# Editing a minibinder against an At2g01680-like ankyrin repeat protein

The binder covers a largely helical surface, mixing nonpolar and charged side chains, on the ankyrin repeat-containing protein At2g01680-like from Malvoideae. All structures and binding effects described here are computed, and none has been tested experimentally.

Target sequence, possibly one domain of the protein: MEMIKLKPTFARKLNQAGLSPMHLAPQNDRTKAVLRLLRFDEGLVRVKGREDLTPLHHVVQTGNVDLLVKLLKVYPEAIADVTVRDETVFHLAVKNDMFEAFQVLVGWLIRSRHESAERWEKELLSWVDIDGNTVLHIASIRNRPQVC

Starting binder, 75 residues: GPEFKRKRRIIYDYMYEMNTPGLSKAEKAKLMYKTVAGLVDAMKFREAKPDEVPDYTEEDEKNMKKVDAARRANR

Predicted structure:
Amino acid sequence: MEMIKLKPTFARKLNQAGLSPMHLAPQNDRTKAVLRLLRFDEGLVRVKGREDLTPLHHVVQTGNVDLLVKLLKVYPEAIADVTVRDETVFHLAVKNDMFEAFQVLVGWLIRSRHESAERWEKELLSWVDIDGNTVLHIASIRNRPQVC
Amino acid sequence: GPEFKRKRRIIYDYMYEMNTPGLSKAEKAKLMYKTVAGLVDAMKFREAKPDEVPDYTEEDEKNMKKVDAARRANR
């Protein structure tokens, strides 16, 4: 089946909930719809939805590991995107206890042959969110017994 | 380099330990914390204590100042 022809601007439009077609594709026919959108425009992985949440952030925070791997292969630069709260995908993985997504992300990061991979290693794991927390701060908080 | 081998070992240990049957969510969180701390240390940051925010190194201070400067409107 040939790819359905899309106008470039339609693929990036957000609905009233702040979701693009790429954000919505995993909710219905995940594999087929995602592949069609990626054939049309790989940059759709980086379309910012509500709160600057990209499809990559979305698959990480929901623990969709199979799709996470596919998106990183298609558009590795998306790993550097941050939300309006200055959260990286690593922040989101740890905040949501997405242990498999975290494994995929760090494994991908150290094995990447992308020219920016070394910079990403240094920058992303030291990145500070809007609350002043790195990934390590968040991981530490979640590792501690609840004590007040 | 030797830095890469250390990082690879850290991630391999995470994968191996995560396959332990019957791990609680709290135990998994501890493994994830240990892995983050190890990777940060291997990337030329100071070694982090498992249950604490790591001490800042000179490199950490520079990174934090860059981040703070970029986000000054939110501080």

At the outset, binder helices 1 and 2 lie across target F99, F102, V106, I110, L125 and L136. Each trial edits the running best and is compared with it. All edits are in the binder, and residues numbered above 75 always belong to the target.

## Trial 1: A29N and E59G

All told, the A29N/E59G variant is predicted to bind more strongly, and it becomes the running best. In helix 2, A29 only grazes the target, whereas asparagine hydrogen-bonds to D97 and rests against F99 and R142. The pose shifts, costing binder K30 its backbone hydrogen bond to N143. Loop position 59 makes no lasting contact in either form, so A29N is the likelier contributor, though it is not tested alone.

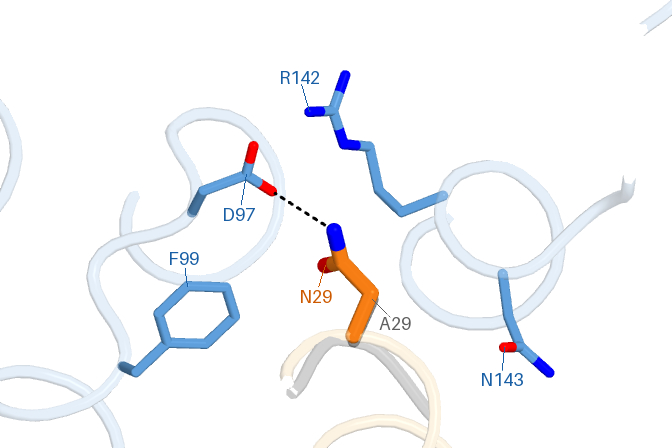
A29N beside target D97, F99, R142 and N143, with the old side chain gray, the new one orange and target residues blue. Here and below, any dashes link polar atoms that lie close in one sampled model; the discussion ignores those that don't recur across predictions.

## Trial 2: M43Q

In a word, the prediction for M43Q is worse. Methionine in helix 2 lies against E121 and L125, while glutamine, in a shifted pose, meets only K122. Lost nonpolar contact with L125 may account for the decline, and methionine stays.

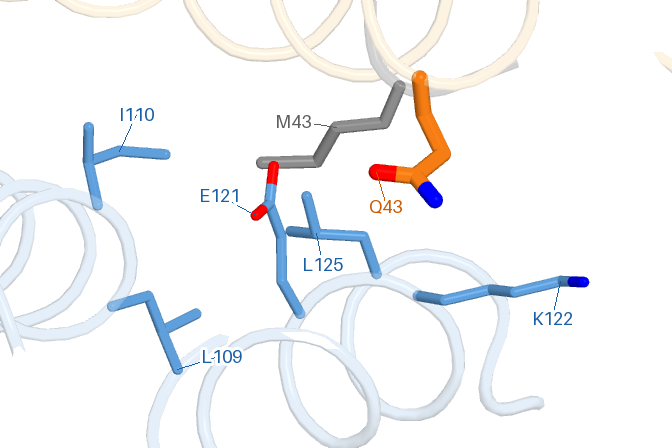
M43Q with target E121, K122 and L125.

## Trial 3: F4Q and A37G

Against the running best, F4Q with A37G likely loses on binding by a wide margin. In helix 1, aromatic contact with I110 gives way to a hydrogen bond to its backbone. Position 37 skims L136 either way, but glycine may destabilize helix 2. Either edit could be responsible, and the shifted pose's restored bond between binder K30 and N143 does not compensate.

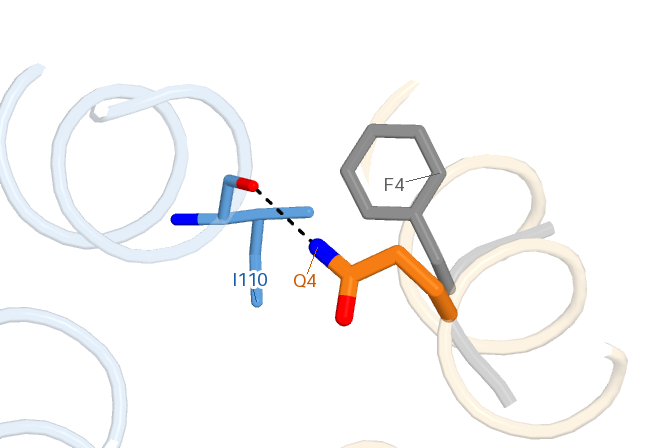
F4Q beside target I110.

## Trial 4: A26R and Y56E

The predicted affinity of the A26R/Y56E variant comes out about even. In helix 2, arginine reaches P145 as the pose shifts, where alanine merely brushes N143. Loop position 56 stays free of stable contact. Both sites appear peripheral, and neither edit is kept.

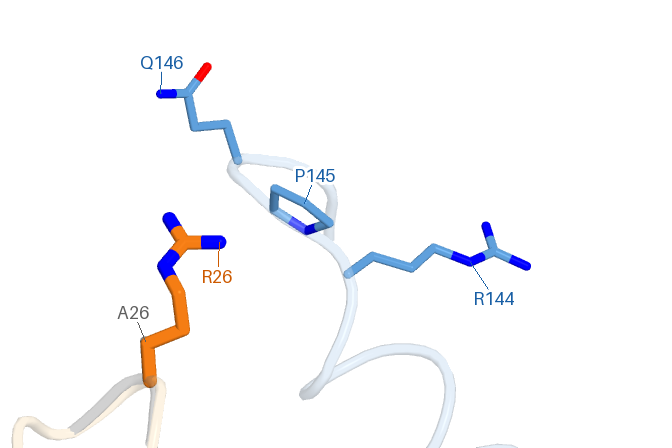
A26R near target R144, P145 and Q146.

## Trial 5: I11R and V36F

The binder is changed by I11R and V36F, and a large impairment of binding is predicted. Before editing, I11 in helix 1 contacts V106 and I110, and V36 in helix 2 nestles among F102, V135, L136 and A139. The variant cannot be placed reliably on the target. Burying a charge or crowding a snug site could each explain this.

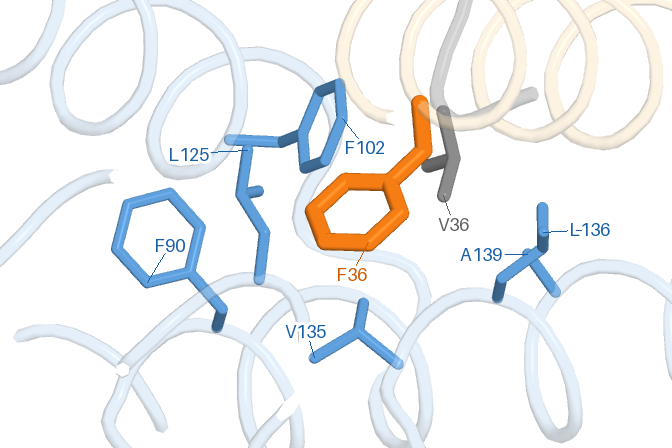
V36F amid target F102, V135, L136 and A139.

## Trial 6: T35I and M43Q

The modeled interface after T35I and M43Q is plausibly more stable, and both edits are carried forward. Threonine in helix 2 touches F102, while the more hydrophobic isoleucine also reaches V106. Q43 now retains methionine's contacts with E121 and L125 and hydrogen-bonds to E121.

The pose shifts, so binder R8 and Y12 replace F4 and K7 against I110, and R8 takes over the salt bridge to E121. Since M43Q alone fares worse on the same background, T35I appears to make the difference.

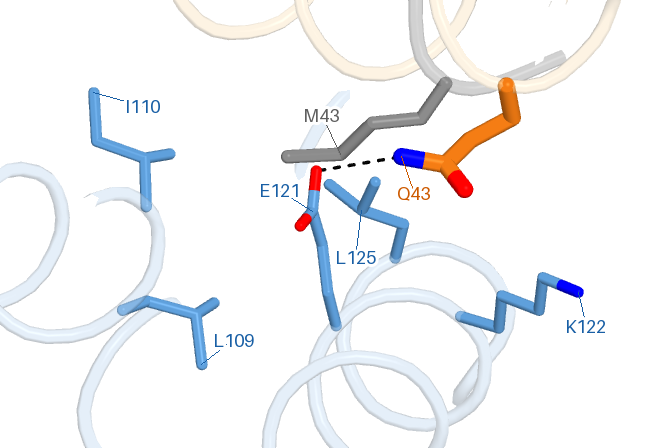
M43Q with target I110, E121, K122 and L125.

## Trial 7: Y12F and I35M

Overall, the Y12F/I35M variant is expected to bind more weakly and is set aside. Position 12 in helix 1 keeps I110 and R111, but methionine at 35 holds only F102, losing V106. Binder V36 and V40 also lose A139 and L125, respectively, despite gains around G107 and I110. A flexible chain may fill position 35 less well than a branched one, though this pair cannot establish that.

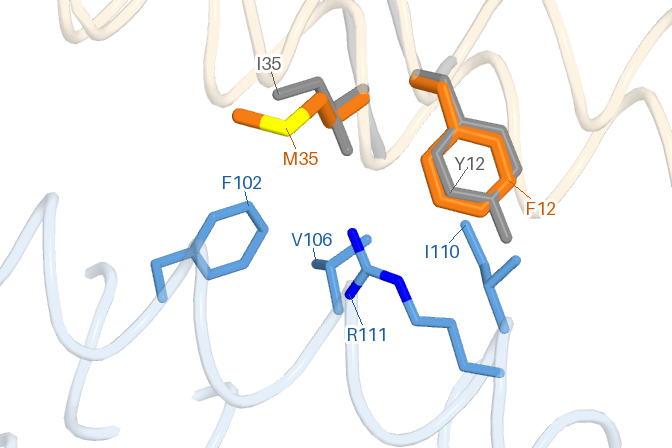
Y12F and I35M with target F102, V106, I110 and R111.

## Trial 8: I35F and R46I

The computed verdict on I35F with R46I is much worse. No dependable binding arrangement emerges. A phenyl ring may be too bulky for isoleucine's place against F102 and V106, while R46I removes the helix 2 charge that pairs with E118 and E121, albeit near the like-charged K122. The two effects cannot be separated.

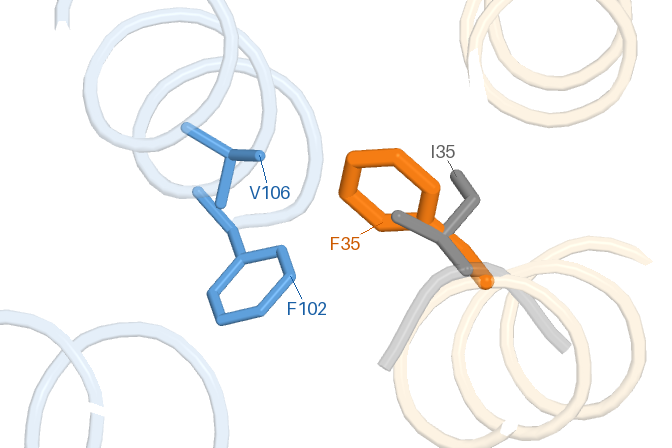
I35F beside target F102 and V106.

## Trial 9: I35K and R46H

Against the running best, I35K with R46H likely loses heavily on binding. The binder adopts a different pose, with K35 making no persistent contact and H46 only grazing R111. Lysine is a poor match for nonpolar F102 and V106, and mostly neutral histidine is a weak substitute for arginine's salt bridges, so both may contribute.

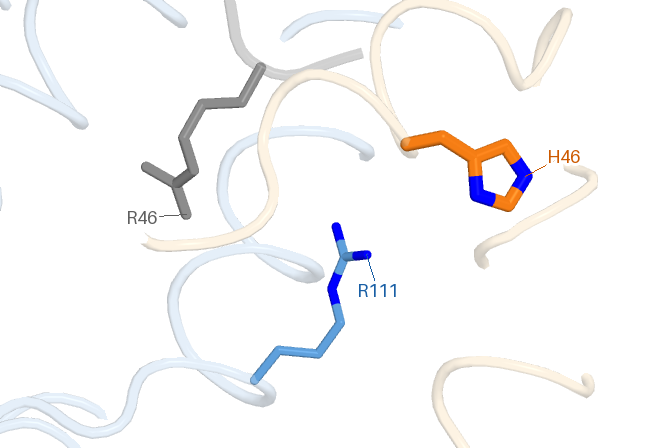
R46H near target R111, with the old binder laid onto the new pose.

## Trial 10: K25Q and M64L

The modeled affinity of the K25Q/M64L variant comes out roughly level, and the running best stands. In helix 2, position 25 trades its salt bridge to D97 for a hydrogen bond and stays against F99, perhaps a fair exchange. In helix 3, leucine gives up methionine's contacts with R119 and E123 as the pose shifts.

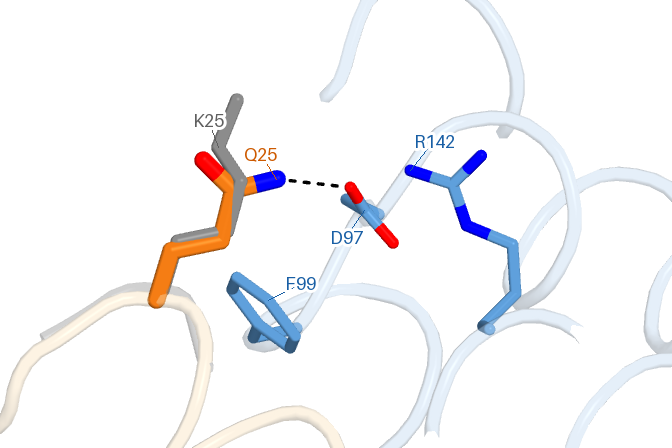
K25Q with target D97, F99 and R142.

## Trial 11: K28S and K30Y

K28S and K30Y together have no net effect on predicted binding and are not retained. These helix 2 positions keep their respective partners, F99 and N143, and a pose shift brings binder M18 against F102. Neither contact seems to require lysine.

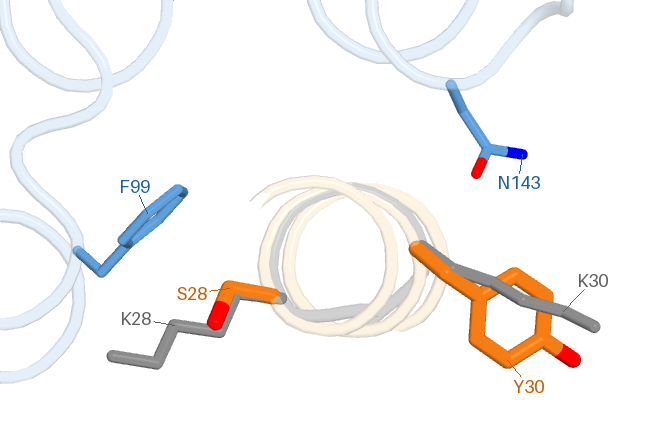
K28S and K30Y beside target F99 and N143.

## Trial 12: R8F and K28F

After R8F and K28F, the interface is predicted to be far less stable. The variant has no convincing placement on the target. In helix 1, phenylalanine might replace arginine's contact with I110 but cannot form its salt bridge to E121. At position 28, a ring may crowd F99, which accommodates lysine or serine. Either could be the cause.

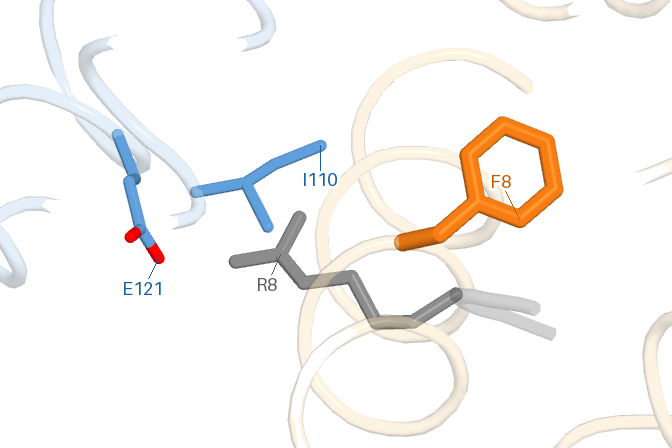
R8F with target I110 and E121.

## Trial 13: Q43K

All told, the Q43K variant is predicted to bind more weakly, so glutamine stays. Its hydrogen bond to E121 disappears, and lysine only skims K122, L125 and S126. In the shifted pose, binder R8 loses its salt bridge to E121 and V40 leaves L125. Repulsion from target K122 is a possible explanation.

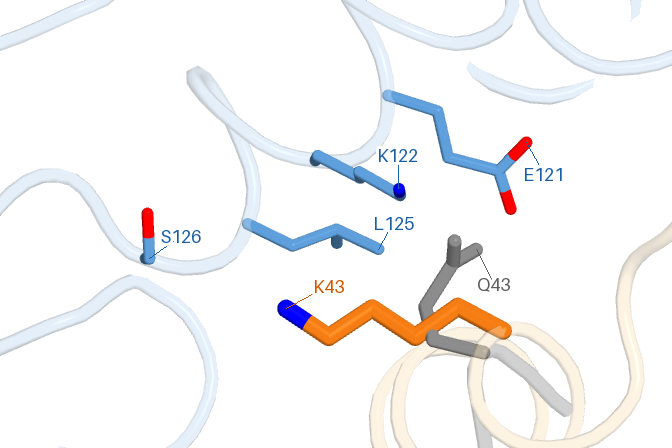
Q43K near target E121, K122, L125 and S126.

## Trial 14: Y12F

In a word, the prediction for Y12F alone is neutral, and tyrosine is retained. Both rings rest on I110 and R111, so the hydroxyl appears dispensable. This points to I35M as the source of the decline in trial 7.

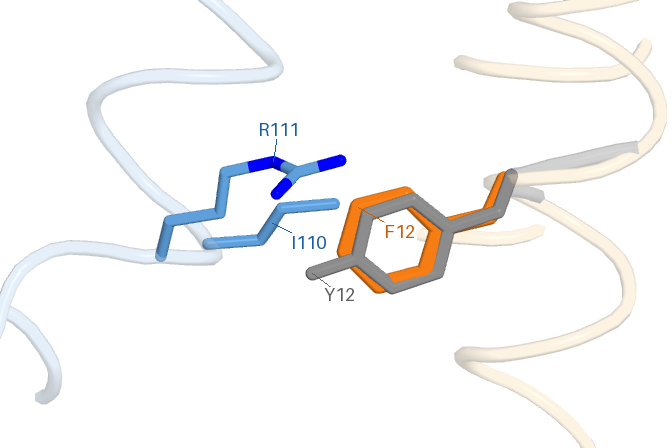
Y12F against target I110 and R111.

## Trial 15: K49N

Against the running best, K49N likely wins on binding and is carried forward. Neither side chain at this loop position holds a contact with the target, so the effect appears indirect. As the pose shifts, binder E47 forms a salt bridge with K122, which Q43 also touches, and R8 exchanges its E121 salt bridge for a hydrogen bond to the I110 backbone. Binder Y12 leaves R111, and M15 loses a backbone hydrogen bond with Q103. These exchanges do not clearly explain the gain.

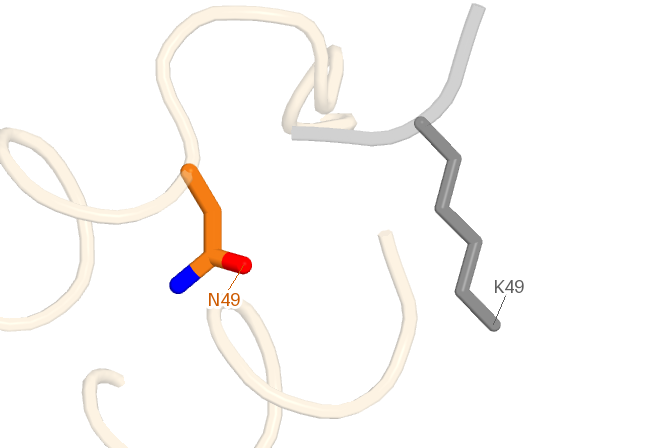
K49N, with the old binder laid onto the new pose and no target residue close enough to draw.

## Trial 16: M64L

The predicted affinity of the M64L variant comes out about even, so methionine remains. In the current pose it lies against G107 and R111, and leucine adds I110. Binder Y56 and E47 gain contacts, but R8 loses its hydrogen bond to I110 and D60 leaves R111, changes that may cancel.

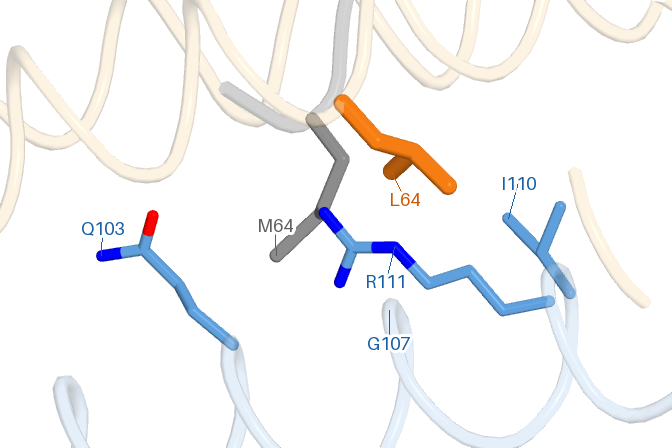
M64L with target Q103, G107, I110 and R111.

## Final design

The overall best comes from trial 15 and carries A29N, T35I, M43Q, K49N and E59G. It is predicted to bind far better than the starting design, with a confidently modeled interface.

Final binder: GPEFKRKRRIIYDYMYEMNTPGLSKAEKNKLMYKIVAGLVDAQKFREANPDEVPDYTEGDEKNMKKVDAARRANR

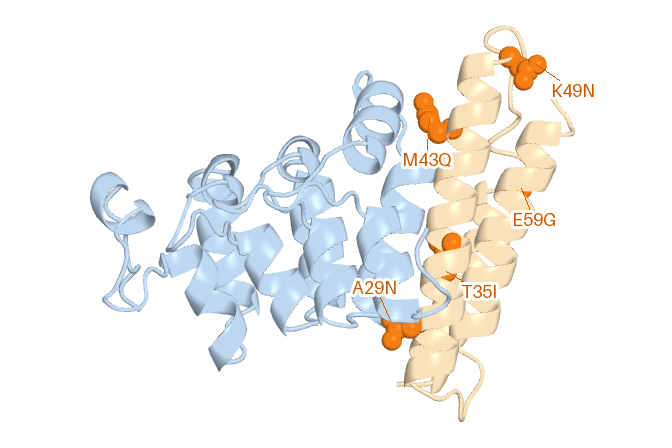
The final complex, with the target pale blue, the binder pale orange and side chains that differ from the start as orange spheres.

## What the target wants

The predictions favor a hydrophobic face on helix 2, with binder M32, Y33, I35, V36 and L39 covering target F99, F102, V106, L125 and L136. Isoleucine is the best-supported choice at position 35, where it spans F102 and V106. Helix 1 supplies flanking contacts, including a tyrosine or phenylalanine ring at position 12 against I110.

Around this core, the models favor complementary polar groups: binder N29 toward D97, R46 toward E121 and E47 toward K122. Helix 3 adds binder E61 opposite R111, and the terminal R75 pairs with target D66 and E100. Position 43 suits an uncharged chain that reaches L125, with glutamine favored only alongside I35. Loop asparagine at 49 helps without touching the target.

The predictions argue against lysine at 43 and methionine at 35. More tentatively, because the evidence comes from paired edits, they disfavor charge at 11 or 35, bulky rings at 28, 35 or 36, glycine at 37, and replacing F4 with glutamine or removing the arginines at 8 and 46.